Editing a nanobody against a BamD-like domain protein

The target is an outer membrane lipoprotein BamD-like domain-containing protein from unclassified Candidatus Omnitrophota.

Target sequence: MRMRVWIILTGWLLFVPASGYAGEVDALYAKALQAARAGRVDFVFMYCNQIDREYPRSRYREQVLFAKGEYFYELPAHALAKEAFEKVLEEYPQSPAKLFVLSYLHKIAEAEGKAESIERFRKEILTLRQVGLVFKETKEYNYSSPFYRSYRAVFYIDKVEFYRGGELFAAVSQ

Starting nanobody, numbered sequentially along the chain: EVQLVESGGGVVQPGGSLRLSCVASRITFHGYAFAWYRQTPGNQRDWLATIFPGNIIFYADSVKGRFTVSRDNAKNTVYLQMNSLRPEDTALYYCRDPGYGYWGQGTLVTVSS

Predicted complex (target, then binder):
Amino acid sequence: MRMRVWIILTGWLLFVPASGYAGEVDALYAKALQAARAGRVDFVFMYCNQIDREYPRSRYREQVLFAKGEYFYELPAHALAKEAFEKVLEEYPQSPAKLFVLSYLHKIAEAEGKAESIERFRKEILTLRQVGLVFKETKEYNYSSPFYRSYRAVFYIDKVEFYRGGELFAAVSQ
Amino acid sequence: EVQLVESGGGVVQPGGSLRLSCVASRITFHGYAFAWYRQTPGNQRDWLATIFPGNIIFYADSVKGRFTVSRDNAKNTVYLQMNSLRPEDTALYYCRDPGYGYWGQGTLVTVSS
């Protein structure tokens, strides 16, 4: 049940949407989480797309964009997946999902046969590896998306390996 | 058990139009998403479009502007209107419920002179 607070003051006869809108976007996100637990991948997308469309400045935008990218990739709809993933990089350059967004964009570039893009994403991934290795031969990064998958990246001296749900998804070498 | 039945396929000349139908049974139609795919021999199925409740629609770039998806909840039917058809649109066309993963049997479209 959505809590609505009506504040009616002289000169303030307005629908006060703030708590209603905040409650509404939280309810949509909760529905997406419920759909994910039920294995309804299409309903996860539907609620995420509604949040993106109706509440584009919500606190969930980063997670929503990543989830849309994940969904479109599996269709596959690579152009739409690329668009969503690129928005994550542009709007959230410090996203904990950044490595995994780059792995998707690299895979999309490979599928599209775009050599310049393949090389660009490879270099970005390897640069993150150089920064991430400090006095070690390996380092791991983990990310669990809210709705679909868990991810792991492993940095080696000469490569990066990406795993989705425990399976090798992508690899880039020096 | 959900059943999806495609129809409306046939032979058409380049530049022609065709409307495919997908009738869904044994489900509450208006609460579901539906997608169209096509397949040529030896290839994986290509996604073409998805229509969600509330008439929210996404298209593959390859068909955007030429193909239109619609739904008629009273008839439990999803449509694919195909315009400006090309020989490369020749394929077996499938309707799918992405949520449950059911496929129809497919309907053949042949675009040739």

All structures here come from modelling, and all effects on binding are predicted from them rather than measured.

Q: What does G54->D/G99->Q do to the starting design? The binder's G54, in CDR2, makes no stable contact, and G99, in CDR3, only grazes the target's R40 and D42.

A: This mutant is predicted to bind far more tightly and becomes the incumbent. D54 rests on the target's M46 and forms a salt bridge with its R53. Q99 hydrogen-bonds to the target backbone at G39 and V41 and lies against R40, which the binder's Y100 releases. Both new side chains plausibly help by reaching groups that glycine cannot.

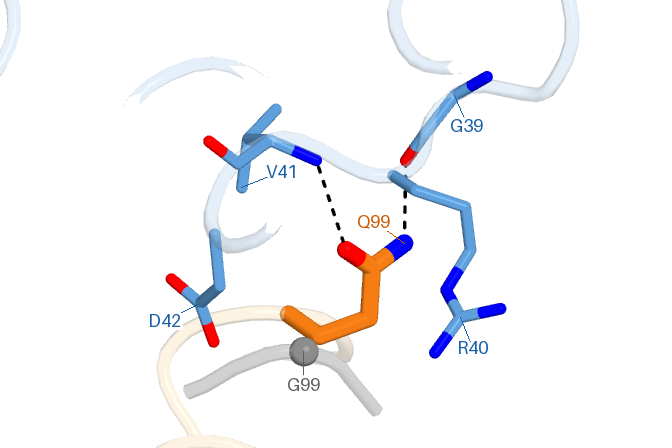
G99->Q beside the target's G39, R40, V41 and D42, with the old side chain gray, the new one orange and target residues blue. Only one of the repeated predictions is pictured each time, with dashes for its possible hydrogen bonds; the text follows the consensus of the predictions, so the two can differ.

Q: How does F52->W/D54->E fare? The binder's F52, in CDR2, sits against the target's F45 and Y71, while D54 holds M46 and R53.

A: The pair is expected to reduce affinity sharply. W52 adds contacts with the target's D42 and M46 and a hydrogen bond to Y71, but E54 loses the salt bridge and scarcely reaches M46. Glutamate keeps the charge, so its extra length may be the problem, or tryptophan may crowd the site.

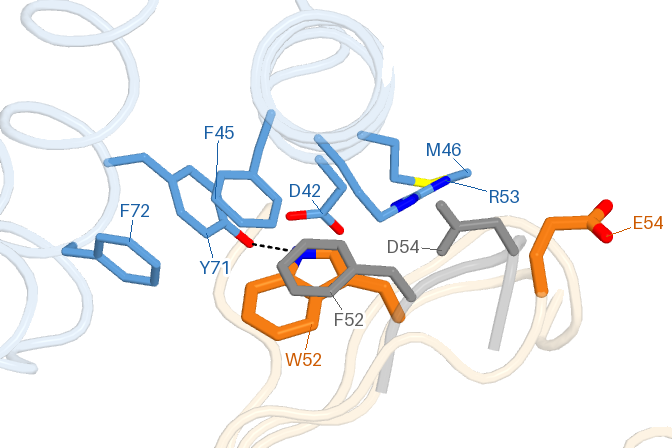
F52->W/D54->E with the target's D42, F45, M46, R53, Y71 and F72.

Q: What about A33->R/D54->L? The binder's A33, in CDR1, nestles against the target's D42, and D54 pairs with the target's R53.

A: Predicted binding is much weaker, and no reliable bound arrangement emerges. Arginine could complement D42 in principle, but may not fit where alanine did, and leucine cannot form a salt bridge.

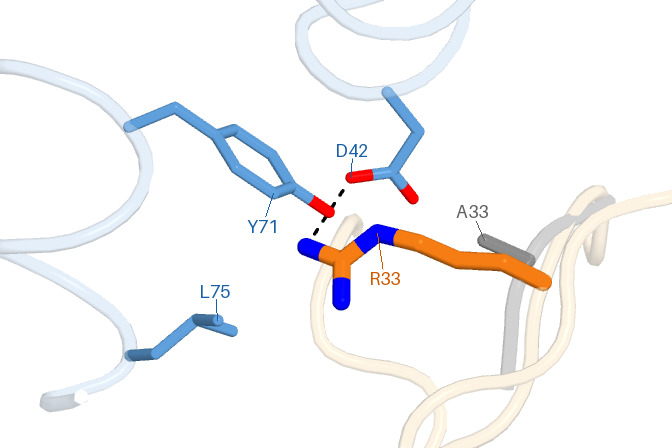
A33->R near the target's D42, Y71 and L75.

Q: What follows from Y32->N/P98->L? The binder's Y32, in CDR1, brushes the target's R40, and P98, in CDR3, lightly touches V41, D42 and Y71.

A: A large drop in affinity is expected. N32 skims the target's F43, and L98 presses on D42. The binder's Q99 and F52 gain contacts, but A33 leaves D42, F52 leaves Y71, and Y37 loses its hydrogen bond to the target's L75 backbone. The interface seems to shift, perhaps because leucine is a poor neighbor for a carboxylate.

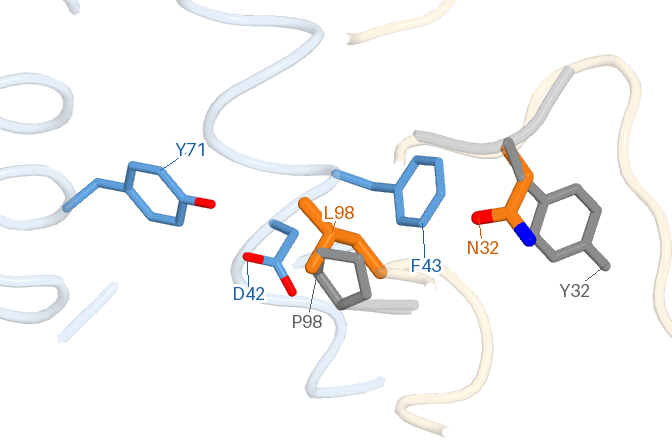
Y32->N/P98->L with the target's D42, F43 and Y71, the old binder laid onto the new pose.

Q: How does F52->Y/I56->P compare with the incumbent? The binder's F52 touches the target's F45 and Y71, and I56, also in CDR2, leans on R53.

A: It is predicted to bind far more weakly, with no dependable pose. Proline restricts the backbone and could distort CDR2, though the added hydroxyl at 52 may also contribute.

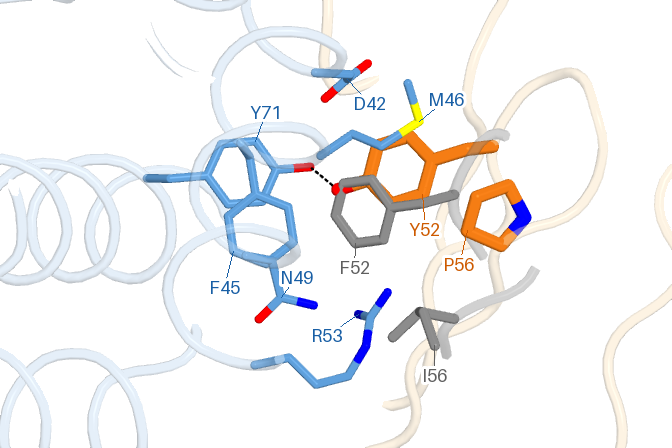
F52->Y/I56->P among the target's D42, F45, M46, N49, R53 and Y71.

Q: What is the effect of H30->N/P98->T? The binder's H30, in CDR1, has no lasting target contact, and P98 just reaches the target's V41, D42 and Y71.

A: These edits are expected to enhance affinity, and the mutant takes over as the incumbent. N30 also stays clear of the target, while T98 hydrogen-bonds to D42. A compact hydroxyl donor suits a carboxylate, making threonine the likelier contributor, although it is not tested alone. In this model the binder's D54 keeps M46 but no longer shows its salt bridge.

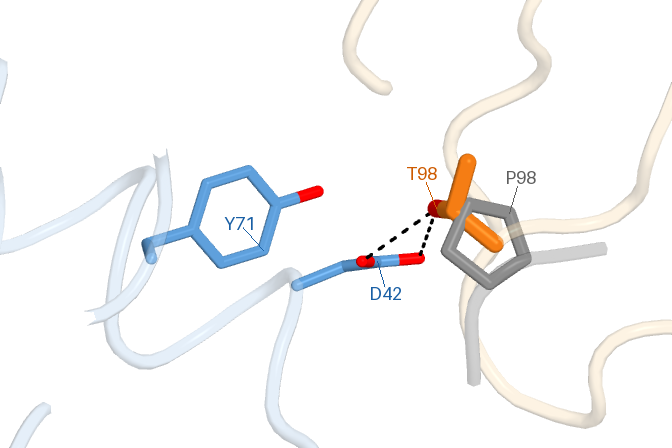
P98->T beside the target's D42 and Y71.

Q: What happens with G31->N/F52->Y? The backbone of the binder's G31 hydrogen-bonds to the target's R40, and F52 lies on F45 and Y71.

A: The mutant is predicted to bind more weakly. N31 keeps the backbone bond, and Y52 adds a contact with the target's M46 and a hydrogen bond to Y71. The binder's P53 comes away from F43, so the larger ring may nudge CDR2, but the contacts do not clearly explain the loss.

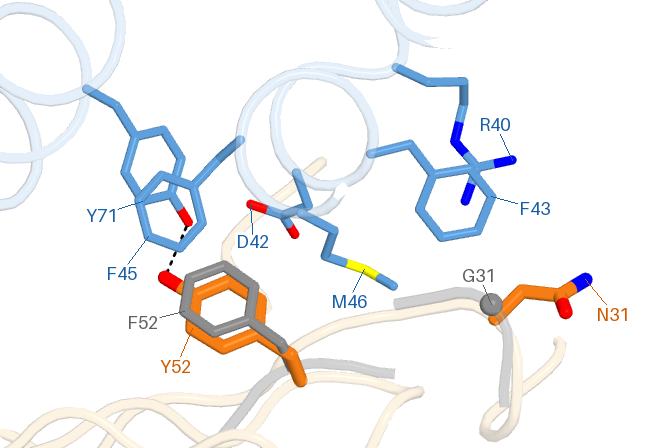
G31->N/F52->Y with the target's R40, D42, F43, F45, M46 and Y71.

Q: Where does A33->Y/D54->V lead? The binder's A33 touches the target's D42 and hydrogen-bonds to it through its backbone, while D54 rests on M46.

A: Expected affinity falls steeply, and the binder finds no convincing placement. As with arginine, position 33 may lack room for a large side chain, though 54 again turns hydrophobic at the same time.

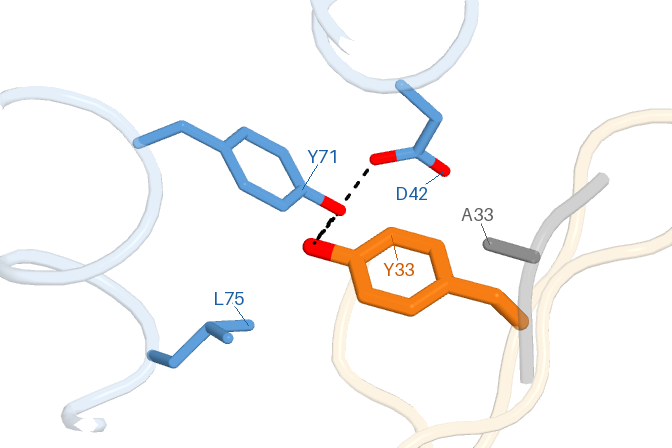
A33->Y near the target's D42, Y71 and L75.

Q: And F52->E/F58->M? The binder's F52 meets the target's F45 and Y71, and F58, in CDR2, spreads over F45, N49, F72 and L80.

A: Much weaker binding is predicted, without a trustworthy pose. Both rings facing the target's aromatic patch are gone, and glutamate would put a charge on an oily surface near the acidic D42, which is probably costly.

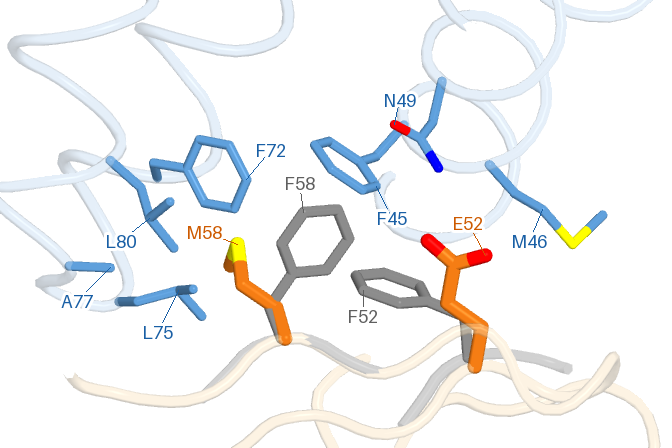
F52->E/F58->M laid onto the earlier design's pose, with the target's F45, M46, N49, F72, L75, A77 and L80.

Q: What comes of A33->I/T98->R? The binder's A33 backbone and T98 both hydrogen-bond to the target's D42.

A: This combination is expected to reduce affinity greatly. R98 forms a salt bridge with D42 and reaches the target's L75, while I33 touches D42 and F43 but loses the backbone bond. The binder's G31, P53 and D54 let go of R40, F43 and M46, respectively. Added bulk around D42 probably costs more than the salt bridge returns.

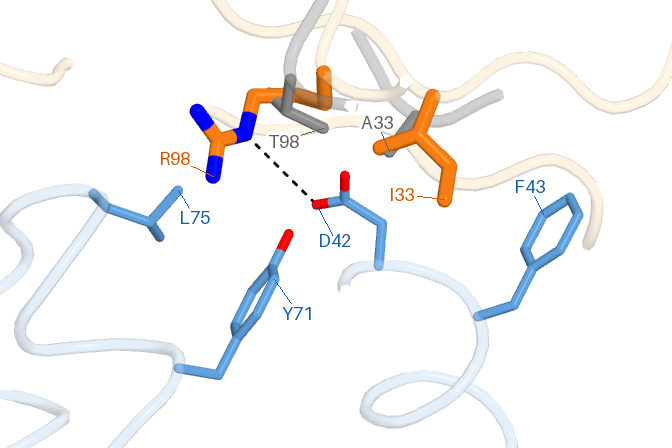
A33->I/T98->R with the target's D42, F43, Y71 and L75.

Q: How does P53->R/D54->N turn out? The binder's P53, in CDR2, contacts the target's F43 and M46, and D54 shares M46.

A: Predicted affinity is about unchanged, so the incumbent stays. Both new residues keep those contacts. The binder's F52 gains M46, while G31 loses its bond to R40 and F58 leaves N49. Asparagine is close to aspartate in shape, which suggests that size matters more than charge at 54 here.

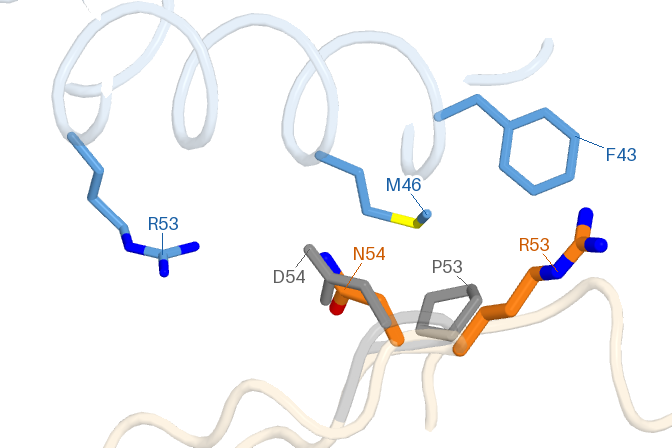
P53->R/D54->N beside the target's F43, M46 and R53.

Q: What does Y32->K/D54->E bring? The binder's Y32 grazes the target's R40 and D42, and D54 sits on M46.

A: The prediction is for far weaker binding. K32 puts a positive charge near the target's R40, and E54 makes no stable contact. The binder's Y37 gains packing on L75, but P53 loses F43 and Q99 loses its bond to V41. Repulsion and an overlong side chain at 54 could both contribute.

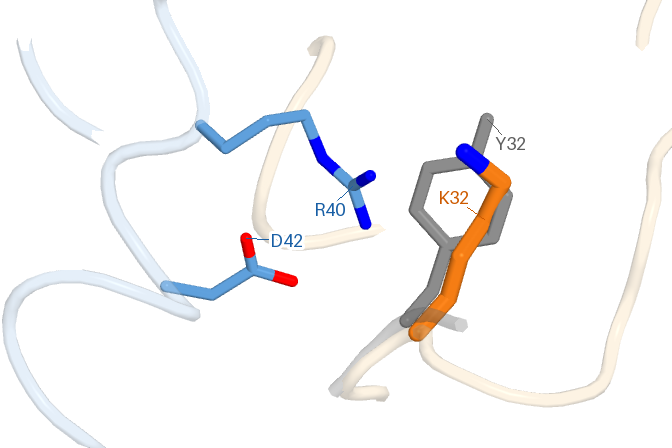
Y32->K near the target's R40 and D42.

Q: What about Y32->S/F58->L? The binder's Y32 is in faint contact with the target's R40 and D42, while F58 covers F45, N49, F72 and L80.

A: Affinity is expected to fall substantially. S32 keeps the same faint contacts, but L58 retains only F45 and F72. Leucine probably cannot span the patch as a flat ring does, although losing the tyrosine may matter too.

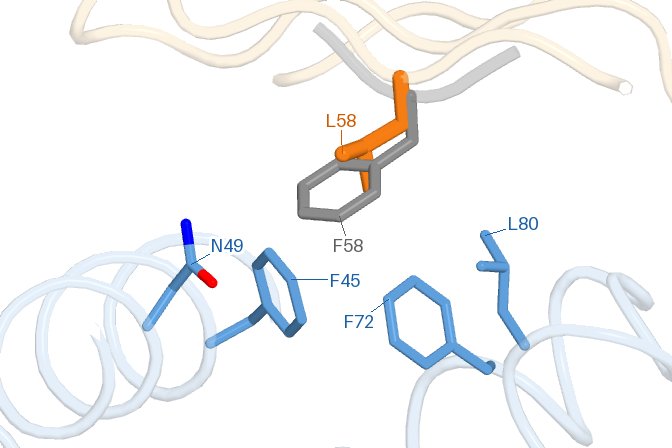
F58->L against the target's F45, N49, F72 and L80.

Q: How does F52->L/F58->Y compare? The binder's F52 and F58 share the target's F45, with F52 also on Y71 and F58 on N49, F72 and L80.

A: The mutant is predicted to bind more tightly and is the new incumbent. L52 preserves both contacts, and Y58 keeps the hydrophobic ones while hydrogen-bonding to N49. The binder's P53 also gains the target's D42. Tyrosine seems suited to an oily patch with a polar edge, and leucine may allow a closer fit.

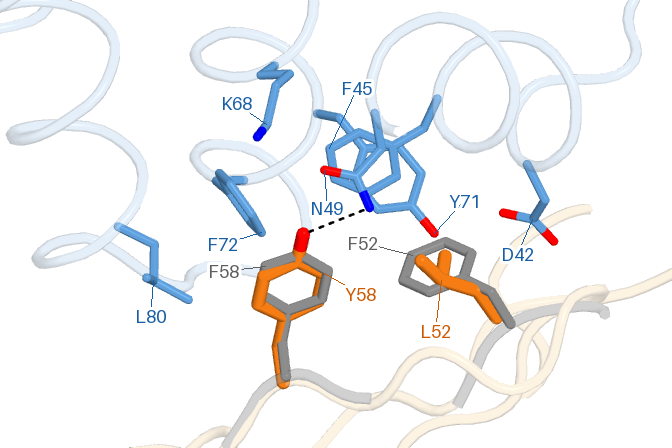
F52->L/F58->Y with the target's D42, F45, N49, K68, Y71, F72 and L80.

Q: What results from L52->S/Y58->N? The binder's L52 touches the target's F45 and Y71, and Y58 covers F45, F72 and L80 while bonding to N49.

A: Predicted affinity drops heavily, and the model settles on no credible complex. Small polar side chains probably leave too little surface to bury against the target's rings.

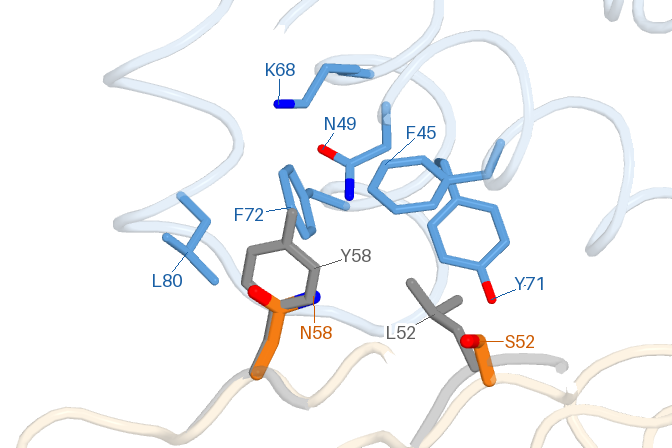
L52->S/Y58->N laid onto the earlier design's pose, with the target's F45, N49, K68, Y71, F72 and L80.

Q: What happens with L52->Y/T98->I? The binder's L52 lies against the target's F45 and Y71, and T98 hydrogen-bonds to D42.

A: This mutant is expected to bind much more weakly. Y52 again adds the target's M46 and a bond to Y71, but I98, lacking a hydroxyl, trades its bond to D42 for contact with Y71. The binder's A33 also loses D42, and Y32 loses R40. Stripping D42 of these partners is a likely cost.

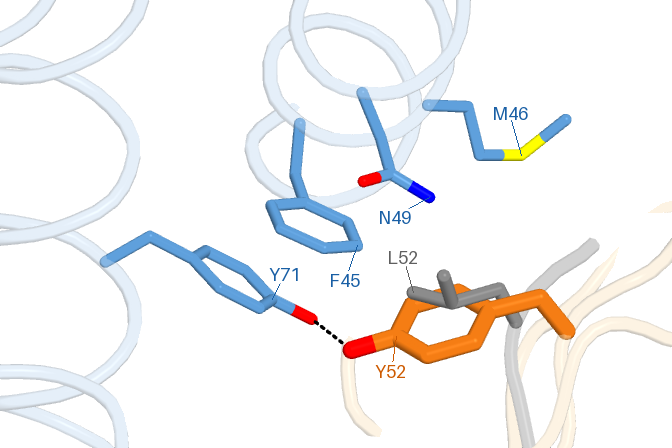
L52->Y among the target's F45, M46, N49 and Y71.

Q: How does A33->G/Y58->M fare? The binder's A33 both touches and bonds to the target's D42, and Y58 engages F45, N49, F72 and L80.

A: The edits are expected to reduce affinity by a wide margin. G33 keeps only the backbone bond, and M58 keeps only F45 and F72. CDR2 resettles, with L52 gaining the target's D42 and M46, I56 swapping R53 for M46, and P53 leaving D42. That apparently cannot replace the lost ring and methyl group.

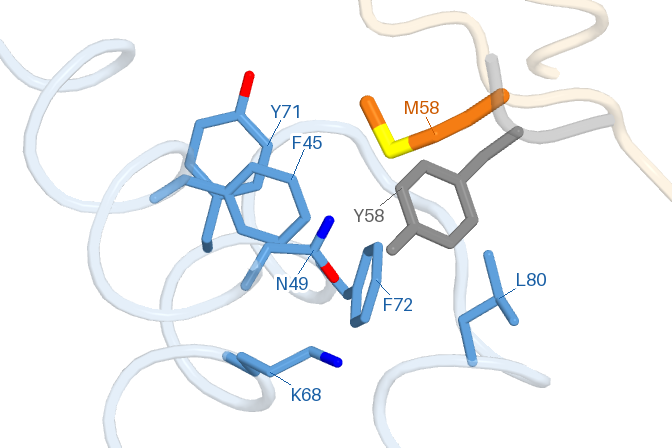
Y58->M with the target's F45, N49, K68, Y71, F72 and L80.

The best design carries H30->N/F52->L/G54->D/F58->Y/P98->T/G99->Q. Its interface is modelled with confidence, and it is predicted to bind far more tightly than the start.

Final sequence: EVQLVESGGGVVQPGGSLRLSCVASRITFNGYAFAWYRQTPGNQRDWLATILPDNIIYYADSVKGRFTVSRDNAKNTVYLQMNSLRPEDTALYYCRDTQYGYWGQGTLVTVSS

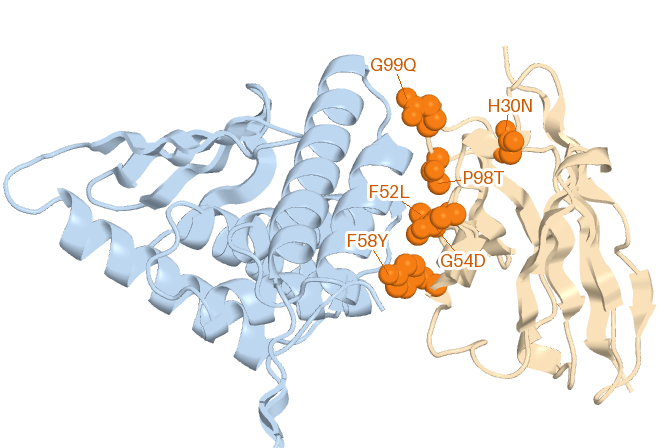
The final complex, with the target pale blue, the binder pale orange and side chains that differ from the start as orange spheres.

Since the edits come in pairs, single-position preferences remain inferences. The predictions favor a binder that covers the target's hydrophobic patch of F45, Y71, F72, L75 and L80. They favor leucine or phenylalanine at binder position 52 and a ring at 58, preferably tyrosine to bond with the target's N49. The binder's framework residues Y37 and W47, never edited, complete the cover around L75.

Around the target's D42, they favor a snug fit with hydrogen bonds, from alanine at binder position 33 and threonine at 98. Nearby, the binder's Q99 bonds to the target backbone at G39 and V41, while G31 and Y32 meet R40. By the target's M46, a short aspartate or asparagine appears to suit binder position 54.

The predictions argue against bulk at binder positions 33 and 98, positive charge beside the target's R40, and glutamate or hydrophobic residues at 54. They also disfavor losing the ring at 32 or 58, and larger rings or polar side chains at 52, even when these add a hydrogen bond.